# Point mutations in a minibinder directed at the phosphocarrier protein HPr

Target, HPr from Gammaproteobacteria: MPAREITIINKLGLHARAAAKFVGVASCYSCDIGLGRSADQTVDGKSIMAVMMLAAGQGTTLHLKTEGQDAEKAMDALVALIENRFDEGE

Starting minibinder, 66 residues: DISHLSKAQKILYRILRPILKRWLKKNGPPDMSEEEIDKITDMMTLDSVSFVRKALNKLGGKGFNQ

Backbone model:
């Protein structure tokens, strides 16, 4: 079961546009995807409302977990999206 | 796409969507295109409708799954 700590690095953080991109990528995979401020309490990474409610600003470290058949591919894709600043340029 | 929703869920969707769209325009990034606003609004609305469905199943599950 892949699990990573990942830091939000885009200027505006995990706002509506970024959350939509996260959920869009997450929804391409069949595995369960959890995102949260702690390893023990994650929310459904396929729910845009849940992801936005984390209110993660720039510099916030989140815990990302994937579990299922395509869990490693999902982890790689989501980490890449976050590291690319949700395609926001800044 | 809302084609998979029950009749009641479709009604709720139609009520919630304009409310959530207005919220997003007020609270989201100011530079979003109308296409982007509509996409995100639909995602938010579907999620909200699904939440109501889960809540009703939880209540019905206590009395209904027996």
């Amino acid at each position: 079961m892949p699990a990573r700590e990942i830091t939000i690095i885009n200027k505006l953080g995990l706002h509506a546009r970024a959350a939509a991109k996260f959920v869009g990528v997450a929804s391409c995979y069949s595995c369960d995807i959890g995102l949260g401020r702690s390893a023990d309490q994650t929310v459904d990474g396929k729910s845009i409302m849940a992801v936005m409610m984390l209110a993660a600003g720039q510099g916030t470290t989140l815990h990302l977990k994937t579990e299922g058949q395509d869990a490693e591919k999902a982890m790689d894709a989501l980490v890449a999206l976050i590291e690319n600043r949700f395609d926001e340029g800044e | 796409d809302i084609s998979h929703l029950s009749k009641a869920q479709k009604i709720l969707y139609r009520i919630l969507r304009p409310i959530l769209k207005r919220w997003l325009k007020k609270n989201g990034p100011p530079d979003m295109s109308e296409e982007e606003i509509d996409k995100i609004t639909d995602m938010m609305t579907l999620d909200s409708v699904s939440f109501v469905r889960k809540a009703l199943n939880k209540l019905g599950g206590k009395g209904f799954n027996q």

The site on HPr comprises the helical residues Ala16, Arg17, Ala20, Val23, Ile48, Met49, Ala50 and Met52, with His15, Asp44 and Ser47 in loops. It is largely nonpolar, with a few charged and hydrogen-bonding groups. All structures and binding outcomes here are in silico predictions, not measurements.

## 1. p.Lys62Gly

The p.Lys62Gly variant is predicted to bind on par with the running best, here the starting design. Neither lysine nor glycine at this binder loop position makes lasting contact with HPr, which may explain why the side chain is dispensable. The mutation is not kept.

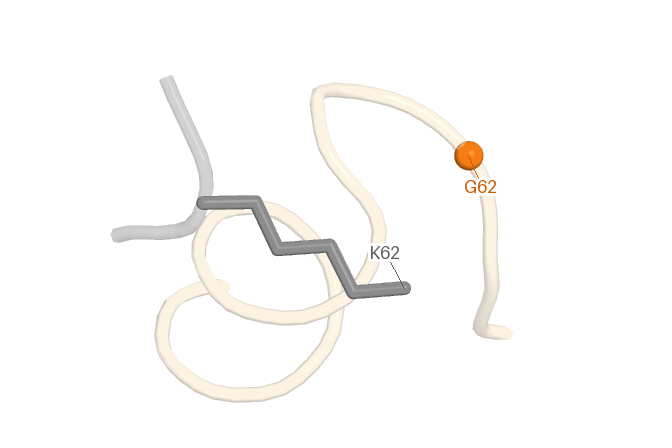
Close-up of p.Lys62Gly with the old binder laid onto the new pose, the old residue gray and the new orange; target residues, otherwise blue, are too distant to be drawn. These views use one predicted model apiece and draw its polar contacts as dashes; a bond that most other predictions lack is treated as absent in the text.

## 2. p.Met32Asp

Compared with the running best, the binder carrying p.Met32Asp shows essentially no change in predicted affinity. Met32, in a binder loop, only grazes HPr Arg17, whereas aspartate lies against it and forms a salt bridge. Binder Glu36 loses its own bridge to that arginine, so one ion pair appears simply to replace another. Met32 stays.

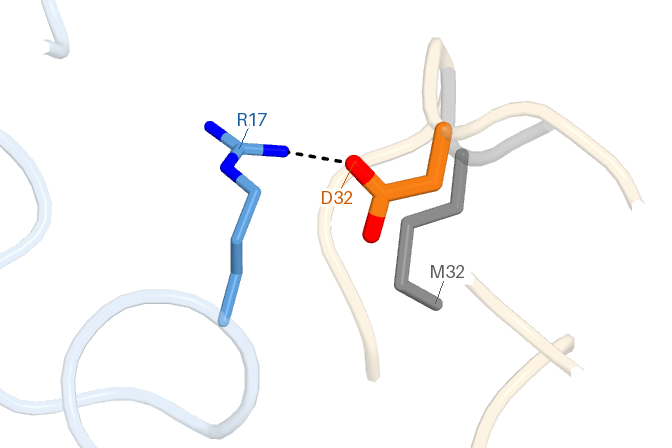
The p.Met32Asp mutation beside HPr Arg17.

## 3. p.Glu36Lys

If p.Glu36Lys is made, binding is expected to be far poorer. Glu36, in binder helix 2, forms a salt bridge with HPr Arg17, and the lysine variant cannot be placed reliably on the target. Charge reversal plausibly turns an attraction into a repulsion. The mutation is discarded.

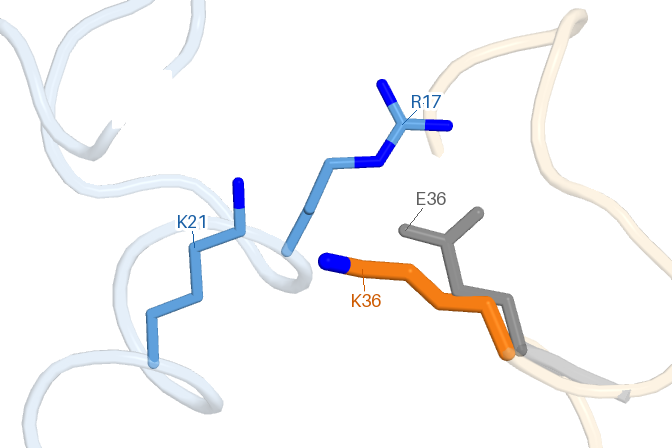
The p.Glu36Lys variant laid onto the earlier pose, with HPr Arg17 and Lys21.

## 4. p.Met44Glu

The computed effect of p.Met44Glu is strongly unfavorable for binding. Met44, in binder helix 2, rests against HPr Ile48, Met49 and Met52, and no dependable complex emerges with glutamate. Burying a carboxylate among these nonpolar side chains would probably strip it of water without offering a partner. Met44 is retained.

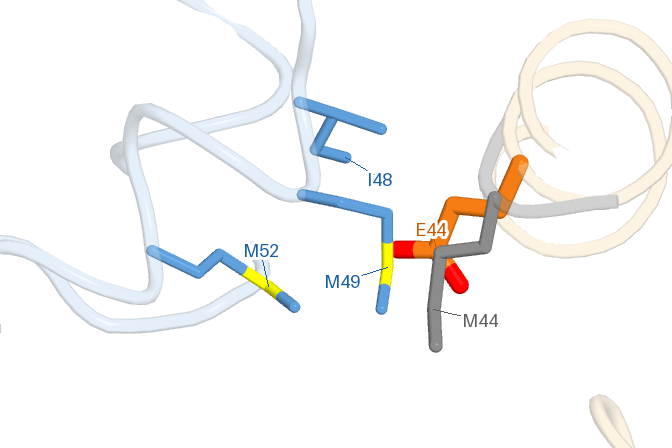
The p.Met44Glu variant laid onto the earlier pose, with HPr Ile48, Met49 and Met52.

## 5. p.Met43His

The p.Met43His variant is predicted to bind much more weakly than the running best. Met43, in binder helix 2, covers HPr Ala20, Val23 and Ile48; with histidine, the binding mode is uncertain. A rigid, polar ring presumably suits this hydrophobic patch less well than a flexible, nonpolar chain. Met43 stays.

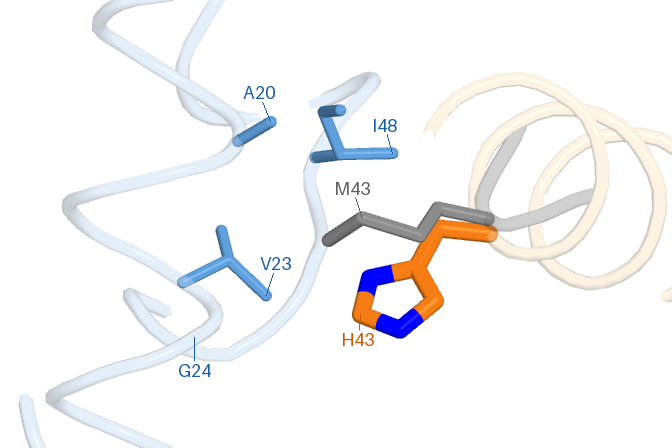
The p.Met43His mutation with HPr Ala20, Val23, Gly24 and Ile48.

## 6. p.Glu36Gln

Relative to the running best, the binder carrying p.Glu36Gln shows a large loss of modelled affinity. Glutamine resembles glutamate in shape but cannot form its salt bridge to HPr Arg17, and the variant has no trustworthy placement. Repulsion alone therefore seems insufficient to explain round 3: losing the interaction without a substitute may be enough. Glu36 is retained.

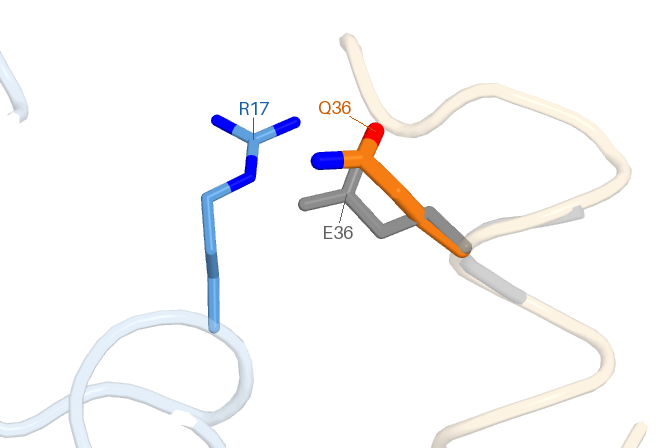
The p.Glu36Gln variant laid onto the earlier pose, with HPr Arg17.

## 7. p.Asp31Ile

If p.Asp31Ile is made, binding is expected to be comparable. Asp31, in a binder loop, forms a salt bridge with HPr Arg17, while Ile31 reaches the same residue through a backbone hydrogen bond. This charge appears dispensable, perhaps because the new bond compensates and binder Glu36 is still present. The running best is unchanged.

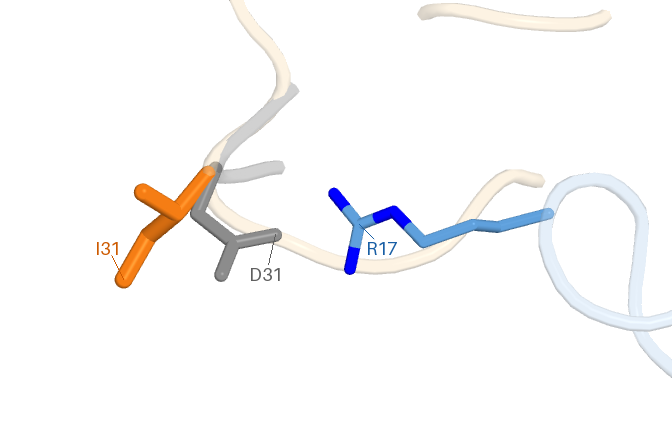
The p.Asp31Ile mutation beside HPr Arg17.

## 8. p.Phe51Gln

The computed effect of p.Phe51Gln is favorable for binding. Phe51, in binder helix 2, has no persistent target contact, and glutamine only brushes HPr Ser47. One turn away, however, binder Asp47 gains a hydrogen bond to the backbone of HPr Ile48. A smaller, polar neighbor may let the aspartate settle more closely against the target. The mutation is carried forward.

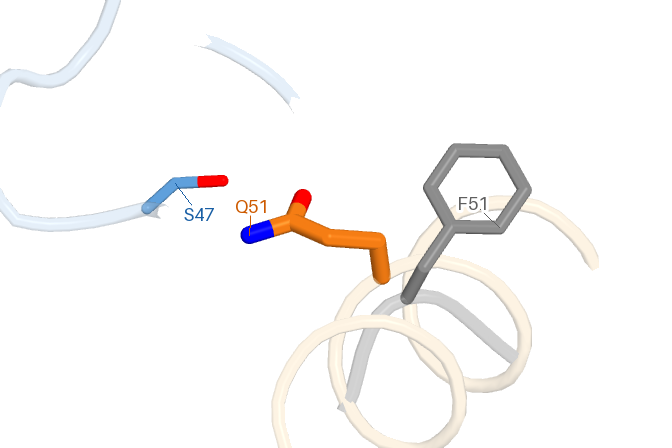
The p.Phe51Gln mutation beside HPr Ser47.

## 9. p.Glu35Lys

The p.Glu35Lys variant is predicted to bind about as well as the running best, which now contains Gln51. Neither residue at this position in binder helix 2 steadily engages HPr. The contrast with round 3 suggests that the cost of reversing charge at neighboring position 36 reflects a local pairing more than the binder's net charge. The mutation is not kept.

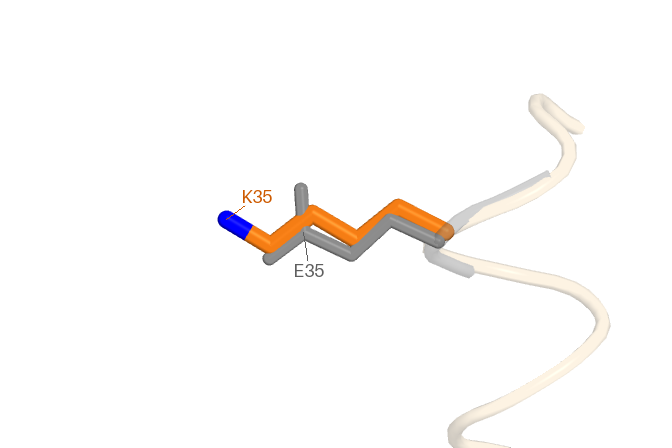
The p.Glu35Lys mutation, with no HPr residue near enough to draw.

## 10. p.Glu36Trp

Compared with the running best, the binder carrying p.Glu36Trp shows little change in predicted affinity. Binder Glu36 both lies against HPr Arg17 and pairs with its charge; tryptophan instead contacts HPr Arg17 and Lys21. In the binder loop, Met32 now packs against Arg17, while Pro29 loses its contact with that arginine and Asp31 its salt bridge.

A broad aromatic ring can associate favorably with long cationic side chains, which may supply the compensation that lysine and glutamine lack, although those were tested before Gln51 was present. Glu36 stays.

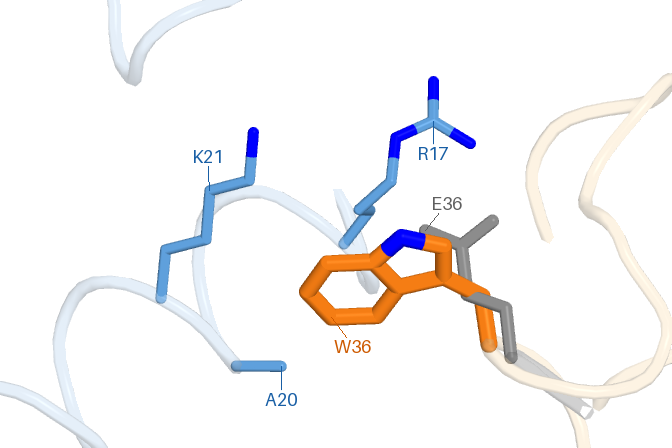
The p.Glu36Trp mutation with HPr Arg17, Ala20 and Lys21.

## 11. p.Met43Lys

If p.Met43Lys is made, binding is expected to be much poorer. Methionine sits against HPr Ala20, Val23 and Ile48, whereas the lysine variant yields no reliable complex. Lysine is also long and flexible, so this round and round 5 together point to nonpolar character as the likely requirement. The mutation is discarded.

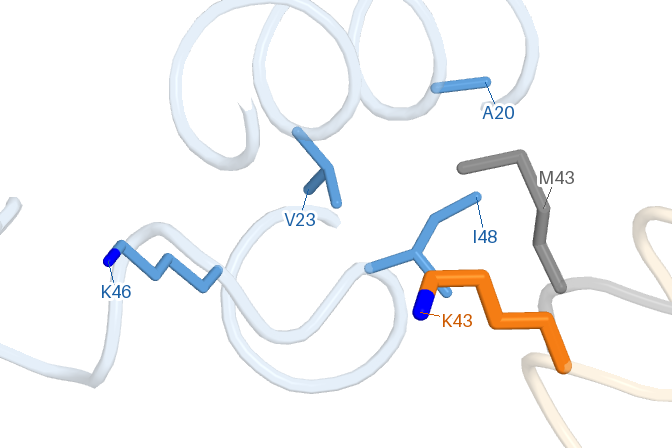
The p.Met43Lys mutation with HPr Ala20, Val23, Lys46 and Ile48.

## 12. p.Asn27Thr

The computed effect of p.Asn27Thr is roughly neutral for binding. One small polar residue replaces another in binder helix 1, and neither maintains contact with HPr, so the interface presumably has little to gain or lose. Asn27 is retained.

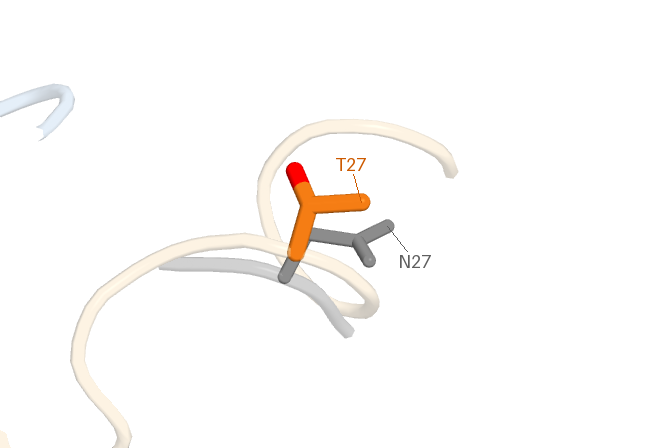
The p.Asn27Thr mutation, with no HPr residue within drawing range.

## 13. p.Ile40Tyr

The p.Ile40Tyr variant is predicted to bind more weakly than the running best. There, Ile40 of binder helix 2 contacts HPr Ala16, Arg17 and Ala20. Tyrosine keeps the latter two but loses Ala16, and binder Glu36 no longer packs against Arg17. The longer aromatic side chain probably fits less snugly over the two alanines and disturbs its neighbor. Ile40 stays.

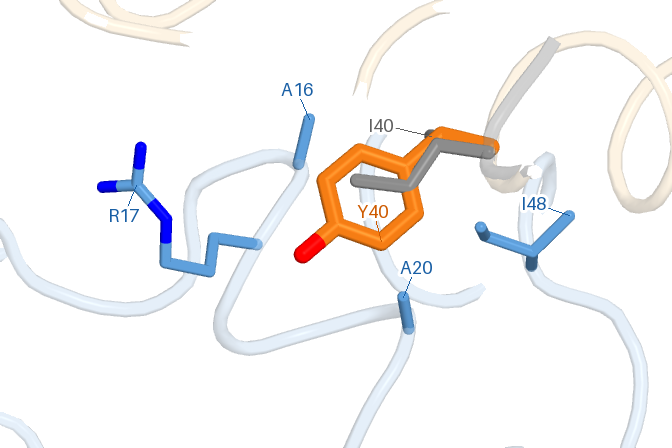
The p.Ile40Tyr mutation with HPr Ala16, Arg17, Ala20 and Ile48.

## 14. p.Gly61Ile

Relative to the running best, the binder carrying p.Gly61Ile shows a gain in modelled affinity. Neither residue at this binder loop position touches HPr consistently, so the contacts do not explain the result. Replacing glycine generally restricts backbone motion, but any such contribution here is conjecture. The mutation is carried forward alongside p.Phe51Gln.

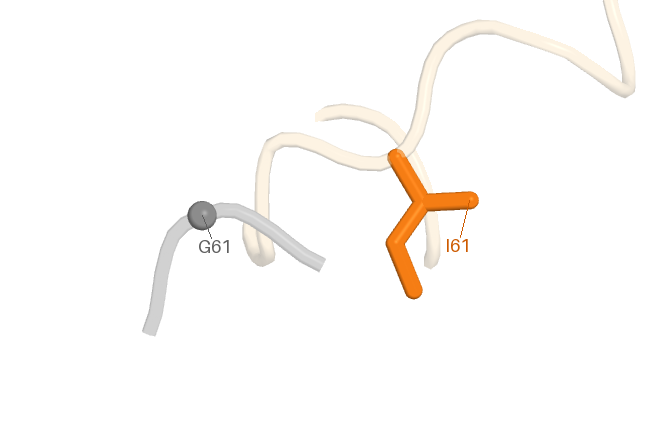
The p.Gly61Ile mutation with the old binder laid onto the new pose and no HPr residue near enough to draw.

## 15. p.Ser48Val

If p.Ser48Val is made, binding is expected to be similar. Ser48, in binder helix 2, makes only glancing contact with HPr Met49, whereas valine packs against it. The pairing is chemically suitable, but binder Met44 and Asp47 already contact this methionine, perhaps leaving little to gain. The mutation is not kept.

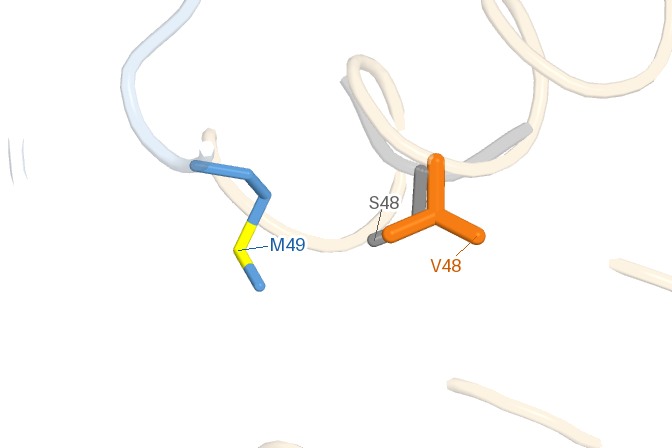
The p.Ser48Val mutation beside HPr Met49.

## 16. p.Asp47Trp

The computed effect of p.Asp47Trp is strongly unfavorable for binding. Asp47, in binder helix 2, nestles against HPr Ser47, Ile48 and Met49, hydrogen-bonding to the serine and to the backbone of the other two. With tryptophan, no bound arrangement is predicted with confidence. The indole cannot reproduce a carboxylate's set of hydrogen-bond acceptors and is probably too bulky as well. Asp47 is retained.

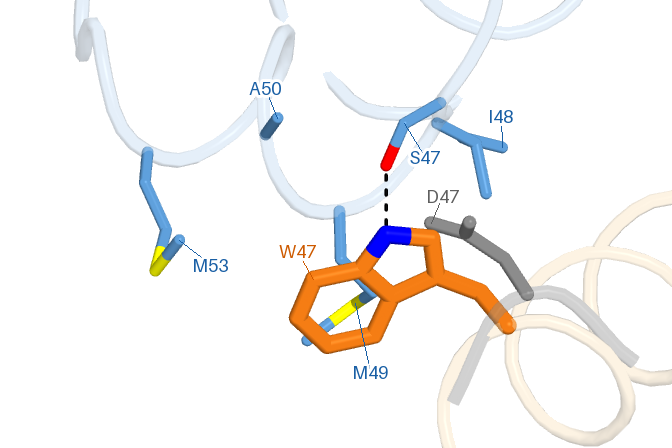
The p.Asp47Trp mutation with HPr Ser47, Ile48, Met49, Ala50 and Met53.

## 17. p.Val49Ile

The p.Val49Ile variant is predicted to bind on par with the running best. This conservative change adds one carbon in binder helix 2, where neither side chain has a stable contact with HPr, consistent with the lack of effect. Val49 stays.

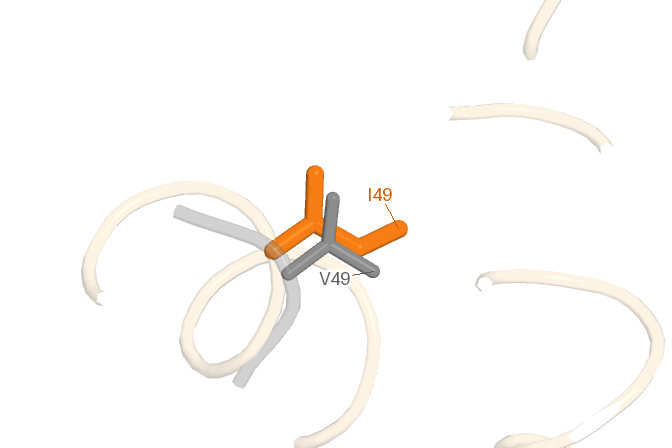
The p.Val49Ile mutation, with no HPr residue close enough to show.

## The best design and what HPr asks of a binder

The best design overall is p.Phe51Gln + p.Gly61Ile. It is predicted to bind far better than the starting design, and its interface is modelled with confidence.

Final sequence: DISHLSKAQKILYRILRPILKRWLKKNGPPDMSEEEIDKITDMMTLDSVSQVRKALNKLGIKGFNQ

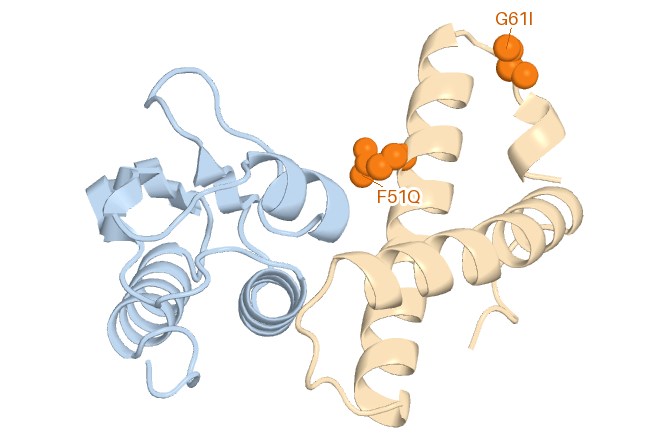
The whole final complex, with HPr pale blue, the binder pale orange and the side chains introduced by p.Phe51Gln + p.Gly61Ile as orange spheres.

The predictions favor a nonpolar face on binder helix 2: Ile40 over HPr Ala16 and Ala20, Met43 against Ala20, Val23 and Ile48, and Met44 against Ile48, Met49 and Met52. Binder Trp23 adds contact with HPr Met52, and binder Pro29 with HPr His15 and Arg17, though neither is varied here.

Two polar interactions flank this core. At binder position 47, the predictions favor a compact hydrogen-bond acceptor, aspartate, for HPr Ser47 and the adjoining backbone. At position 36, they favor a side chain that engages HPr Arg17, either glutamate through charge or tryptophan through packing. Glutamine at binder position 51 and isoleucine at 61 are also preferred despite little or no direct contact, the latter for unknown reasons.

The predictions argue against polar or charged residues at binder positions 43 and 44, lysine or glutamine at 36, and bulky aromatic rings at 40 and 47.